# Binder replacements at the interface with a plasmid maintenance system antidote protein

Target, plasmid maintenance system antidote protein: MKYDINILKGIRPGIIIERDLHRLNLSQIDLARKIGEYPSRITEIIKGRRKLNIPLSLKLEQEMGYETGFLMTLQVFYEIRLVENRQQPTPDITKLSPSLFWDTKIEKIDWQRHKRAVIERVMAYGNAEEKAEIRRFYGDQQIEKYARPANSYRIAYRAKPKST

Starting binder: SRARERLRFLAELFAEAVVEGPDSEQRDRALEYLGLGLEAGGGVEFARFALEAVRDVPSLRRRVADFVRSSLDEFPREVAERVREILRRV

All structures and effects on binding came from a model's predictions, and none was measured.

## Helix 1 and accompanying replacements

The first round made the binder replacements E12→K + D73→F, giving a poorer predicted binder than the starting design, which served as the baseline. E12 had formed a salt bridge with target R19, while D73 had no consistent partner. The variant could not be placed reliably. Repulsion between lysine and arginine was a plausible cause, although the replacements were not tested separately.

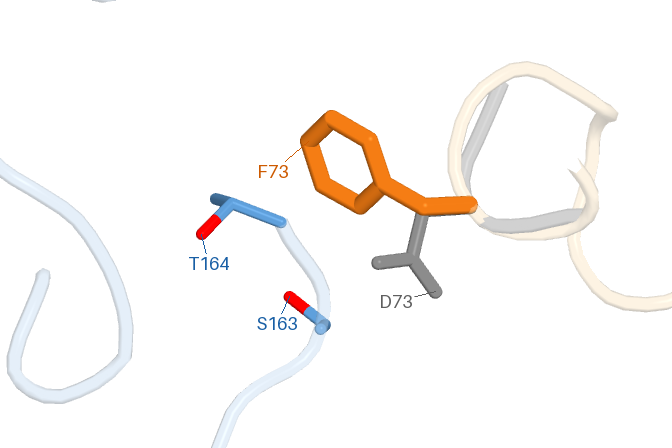
D73→F is overlaid on the earlier pose near target S163 and T164, with the old side chain gray, the new one orange and target residues blue. Here and below, any dashes link polar atoms that lie close in one sampled model; the text counts only contacts that most of the models share.

With L13→R, also in helix 1, the design was less likely to bind, by the model. The leucine had rested against target I15 and R19, and no dependable pose emerged without it. Arginine presumably suited neither the nonpolar isoleucine nor the positive charge beside it.

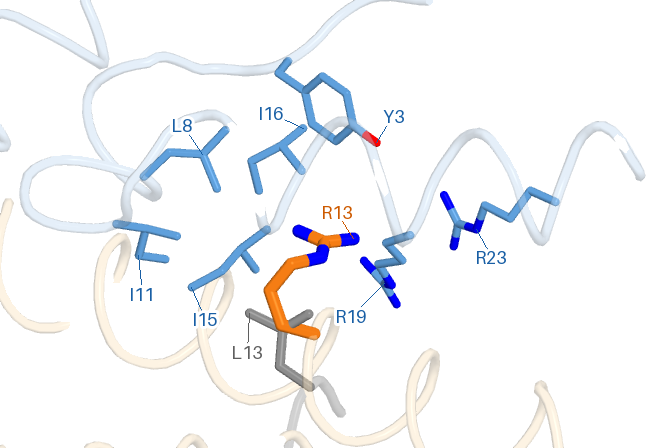
L13→R is overlaid on the earlier pose among target I11, I15, I16 and R19.

L13→V was likewise computed to be unfavorable, and its pose was uncertain. Valine is nonpolar but shorter than leucine and less suited to a helix, which suggested that this position needed the right shape as well as hydrophobicity.

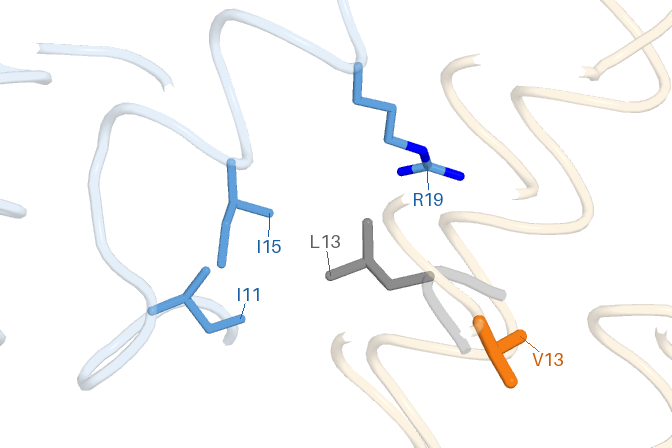
L13→V is overlaid on the earlier pose beside target I11, I15 and R19.

The pair R6→L + F9→R was expected to weaken binding. Binder R6 had lain against target I7 and hydrogen-bonded to the backbone of I7 and K9, while binder F9 had nestled among target Y3, L8, I11, I16 and R19. The model found no convincing arrangement for the variant. Removing hydrogen-bond donors or putting a charge in a largely nonpolar patch could each have been responsible.

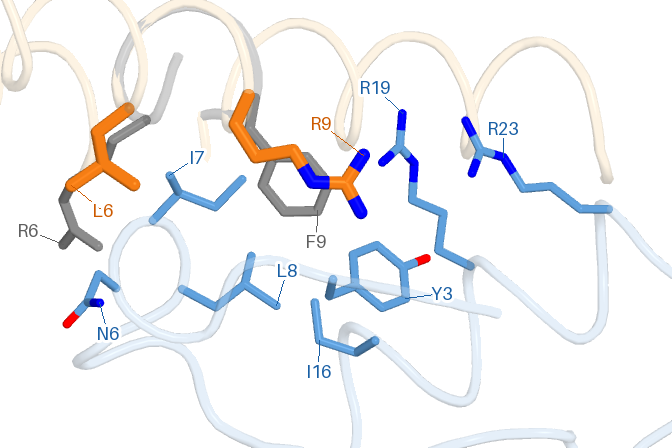
R6→L + F9→R is overlaid on the earlier pose near target Y3, I7, L8, I16 and R19.

E16→T left predicted binding about the same, and was not retained. The glutamate's salt bridge to target R19 disappeared, and threonine found no lasting partner. The binder also shifted, bringing its R29 near the like charge of target R12. This particular salt bridge appeared dispensable.

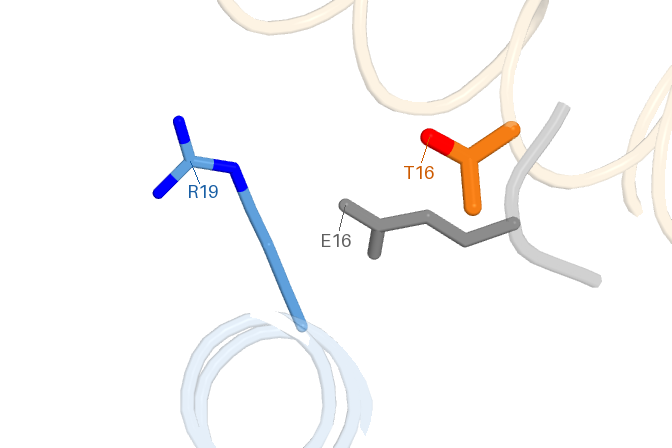
E16→T is shown beside target R19.

At the same position, E16→Y produced a poorer predicted binder, with no trustworthy pose. Since threonine had given up the same salt bridge without an evident penalty, the bulk of the aromatic ring was a likelier cause than the missing charge.

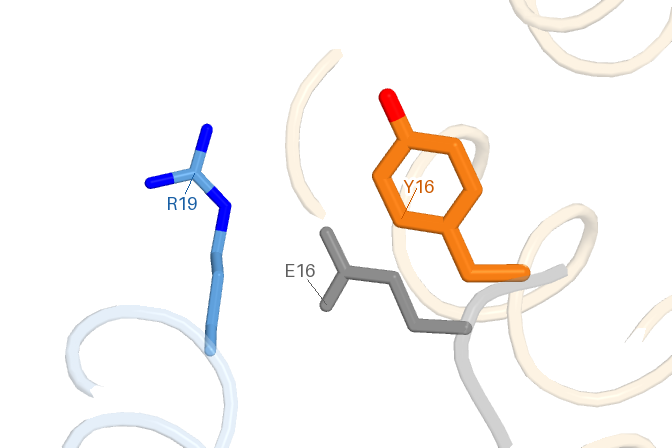
E16→Y is shown beside target R19.

The next round combined L10→G + R29→M and lowered the modelled likelihood of binding. L10 in helix 1 had touched target I11, and R29 in helix 2 had paired with target E18. The variant's placement was unresolved. Either loss might have mattered, as might glycine's tendency to destabilize a helix.

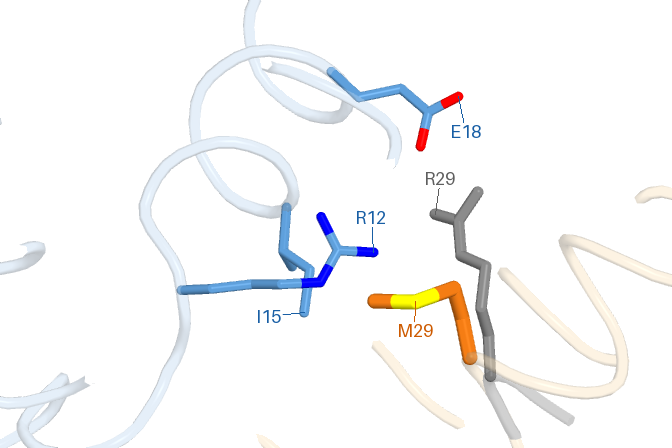
R29→M is overlaid on the earlier pose near target R12, I15 and E18.

E5→F was expected to give a weaker binder. The glutamate had sat close to target D4, so removing its charge might have relieved repulsion, yet the variant had no well-defined pose. The contacts did not account for this result, and the starting design remained the baseline.

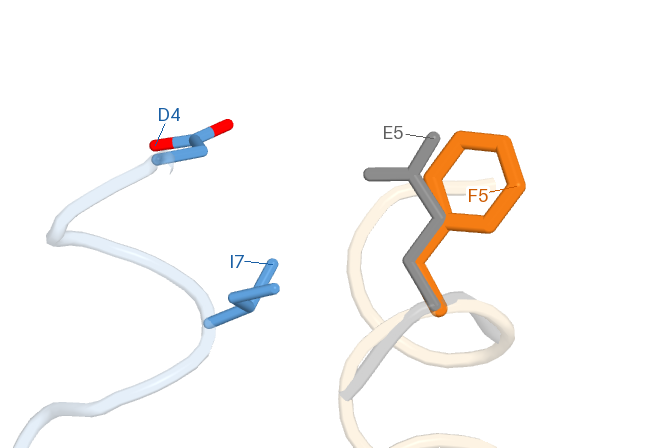
E5→F is overlaid on the earlier pose next to target D4 and I7.

## Helices 2, 4 and 5

E74→F, in helix 4, gave a better predicted binder and became the new baseline. Glutamate had only grazed target R113, whereas phenylalanine packed against both R113 and H114, whose flat side-chain groups can accommodate an aromatic ring. The pose shifted too: binder L13 reached target I11 and binder L36 met target R81, while binder E5 left the vicinity of target D4 and binder Y33 lost its packing on target I15. The gain may have reflected both the ring and this resettling.

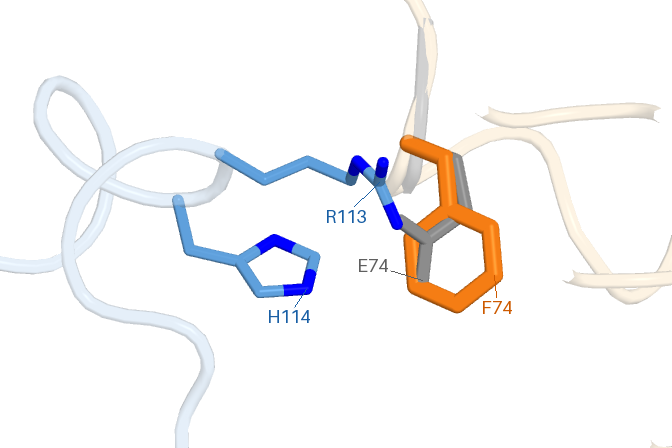
E74→F is shown with target R113 and H114, the old binder overlaid on the new pose.

F74→K + E78→W was computed to be strongly unfavorable. Lysine abandoned target R113 and H114 and merely brushed target Q141. In helix 5, tryptophan packed on target E144, where glutamate had made no regular contact. The binder moved, and the contact changes elsewhere largely reversed those of the previous round. Loss of the ring at position 74 was a reasonable explanation, though the tryptophan could have contributed.

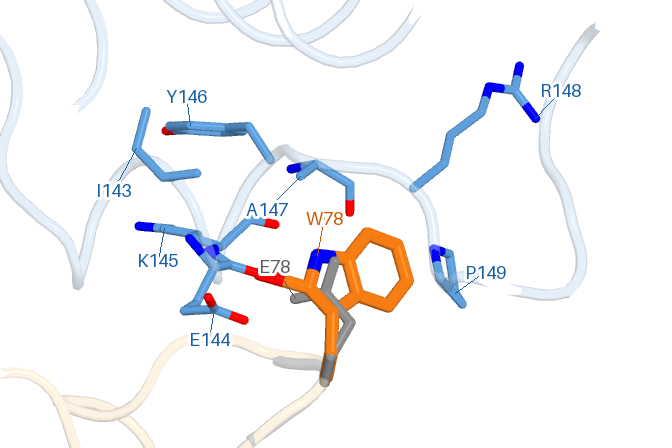
E78→W is shown along target residues I143 to P149, the old binder overlaid on the new pose.

With G35→D in helix 2, the design was far more likely to bind, by the model, and the replacement joined F74 in the baseline. Glycine had hardly reached target R113, but aspartate formed a salt bridge with it. Binder L31 now packed on the same arginine, and binder D73 paired with target R116. Complementing this basic region with a negative charge probably helped secure the neighboring contacts.

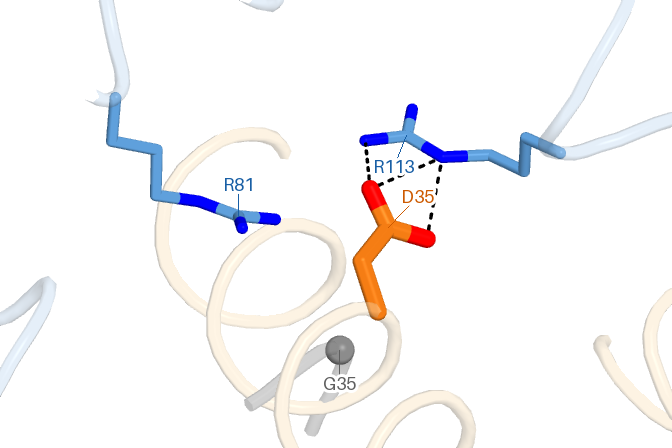
G35→D is shown with target R81 and R113.

## Helix 1 and the surrounding helices

E5→F, tested on this baseline, yielded a much poorer predicted binder. Both glutamate and phenylalanine packed on target I7, so the contacts again offered no explanation. Placing a more hydrophobic side chain beside an isoleucine was evidently no guarantee of improvement.

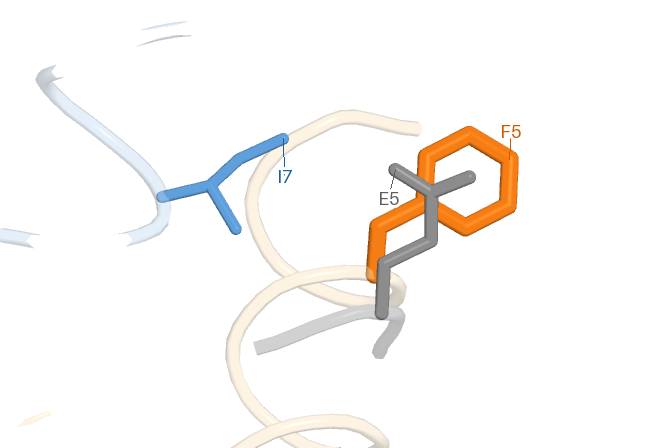
E5→F is shown beside target I7.

R6→Y + L72→Q was expected to weaken binding greatly, and no reliable complex was obtained. Binder R6 had held the backbone of target I7 and K9, an arrangement tyrosine was unlikely to reproduce. L72 in helix 4 had made a backbone hydrogen bond to target R116. Glutamine could in principle keep that bond but might have disturbed the binder's own packing, so neither replacement could be singled out.

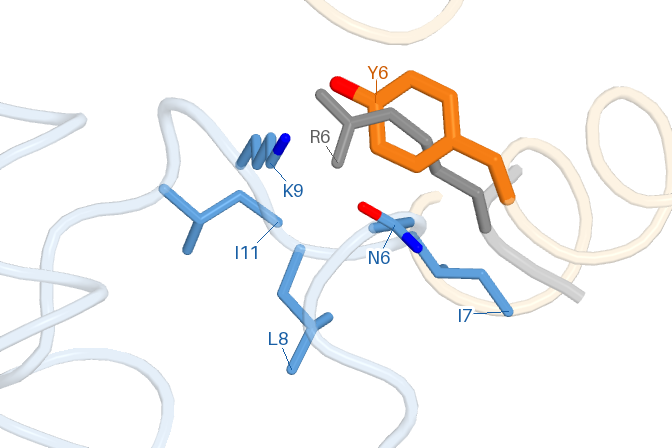
R6→Y is shown near target N6, I7, L8, K9 and I11.

Y33→M + R77→Y was computed to be favorable, and both replacements were carried forward. In helix 2, methionine packed on target I11, where tyrosine had only skimmed target I15. In helix 5, R77 had paired with target E120 and touched target R148, but had also lain near the positive target R116. Y77 gave up the salt bridge, packed against target R116, A147, R148 and P149, and formed a backbone-to-backbone hydrogen bond with target Y146. Binder F9 also gained contact with target Y3 and I7, and binder E16 packed on target R19. Relief of repulsion and better packing were plausible benefits, but credit could not be divided between the replacements.

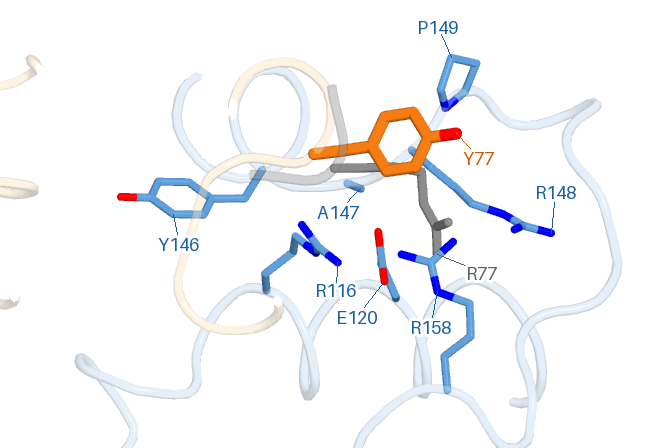
R77→Y is shown among target R116, E120, Y146, A147, R148 and P149.

L31→G, in helix 2, made binding less likely in the model. Leucine had packed on target R113, which glycine scarcely touched. The result suggested that this arginine benefited from nonpolar cover as well as an acidic partner, although glycine may also have loosened the helix.

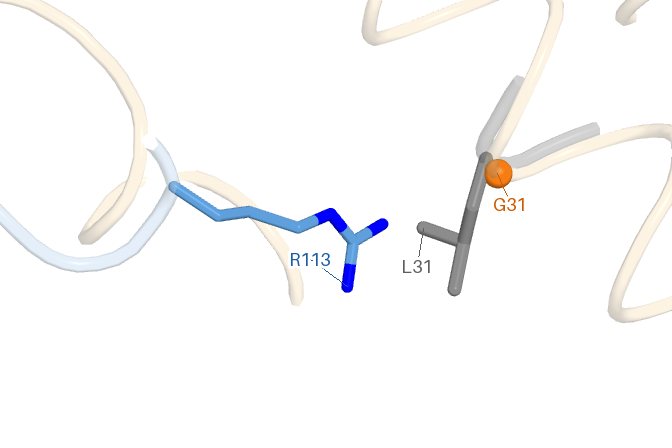
L31→G is shown beside target R113.

R6→L, now alone, was predicted to give a far weaker binder. Leucine packed on target I11 but could not replace the hydrogen bonds to the backbone of target I7 and K9. The pose shifted, breaking the salt bridges from binder R2 to target D4 and from binder E12 to target R19, and returning binder E5 to the like charge of target D4. A new pairing of binder E32 with target R12 did not compensate. R6 thus appeared to hold helix 1 in register.

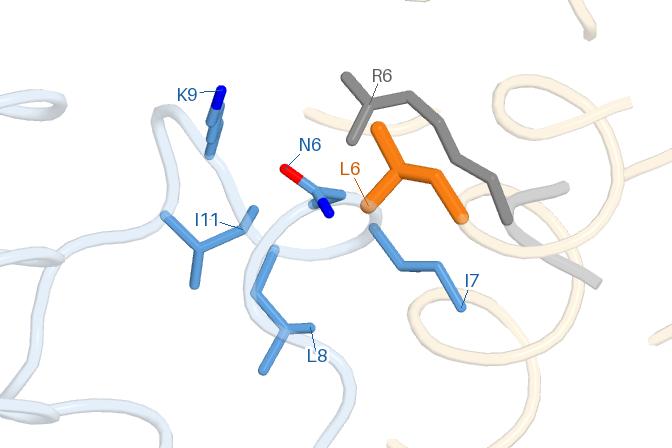
R6→L is shown near target N6, I7, L8, K9 and I11.

For L36→A + F74→A, the computed effect was highly unfavorable. Binder L36 had packed on target G10 and R81, and alanine kept neither contact. A74 made only glancing contact with target R113 and Y146. Binder Y77 also lost its backbone hydrogen bond, and binder R84 came near the like charge of target R116. The small side chains probably left too little packing, though their separate costs were unknown.

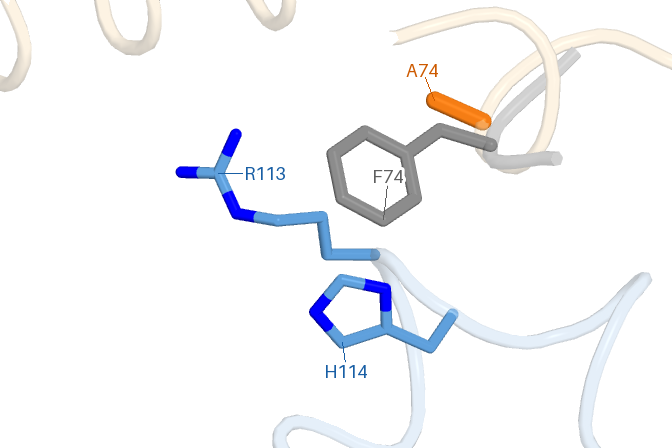
F74→A is shown with target R113 and H114.

L13→F resulted in a poorer predicted binder. The ring kept leucine's contacts with target I11, I15 and R19 and added target I16, but binder F9 lost its hold on target I11 and I16. Binder E25 also lost its salt bridge to target K47, and binder E20 approached the like charge of target E18. The larger residue seemed to compete with F9 for the same patch.

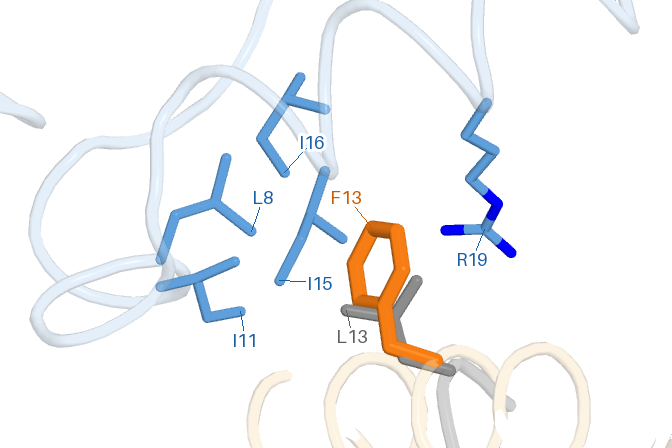
L13→F is shown among target L8, I11, I15, I16 and R19.

## What the target wants from a binder

The best design carried Y33→M + G35→D + E74→F + R77→Y. It had a confidently modelled interface and was a far better predicted binder than the starting design.

Its sequence was: SRARERLRFLAELFAEAVVEGPDSEQRDRALEMLDLGLEAGGGVEFARFALEAVRDVPSLRRRVADFVRSSLDFFPYEVAERVREILRRV

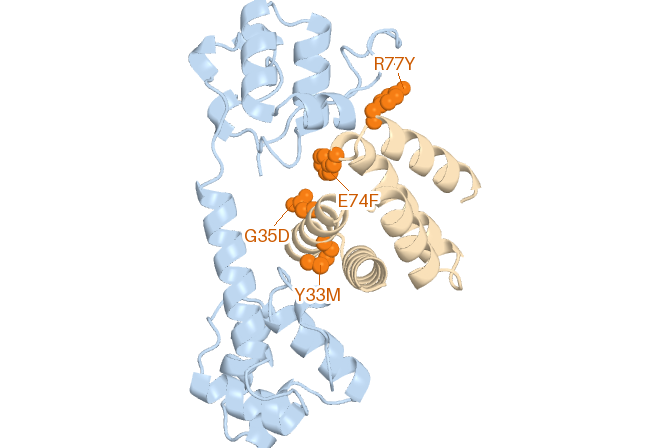
The whole complex is shown with the target pale blue, the binder pale orange and side chains that differ from the start as orange spheres.

On the target's N-terminal surface, the predictions favored arginine at binder position 6 to hydrogen-bond with the backbone, and leucine at 13, where arginine, valine and phenylalanine all fared worse. Binder F9, L10 and M33 completed the nonpolar cover around target I11, although none was tested alone.

Around target R113 and H114, the predictions favored aspartate at binder position 35, leucine at 31 and an aromatic ring at 74. Support for binder L36 against target R81, and for binder Y77 between target R116 and P149, came from paired replacements and was less direct.

The modelled results argued against bulky aromatics at binder positions 5, 13 and 16, against trimming the packing side chains to glycine or alanine, and, more tentatively, against positive charges facing the target's arginines. Not every salt bridge was needed: the predictions favored a close fit to the target's nonpolar patch and arginine side chains, with the backbone hydrogen bonds preserved.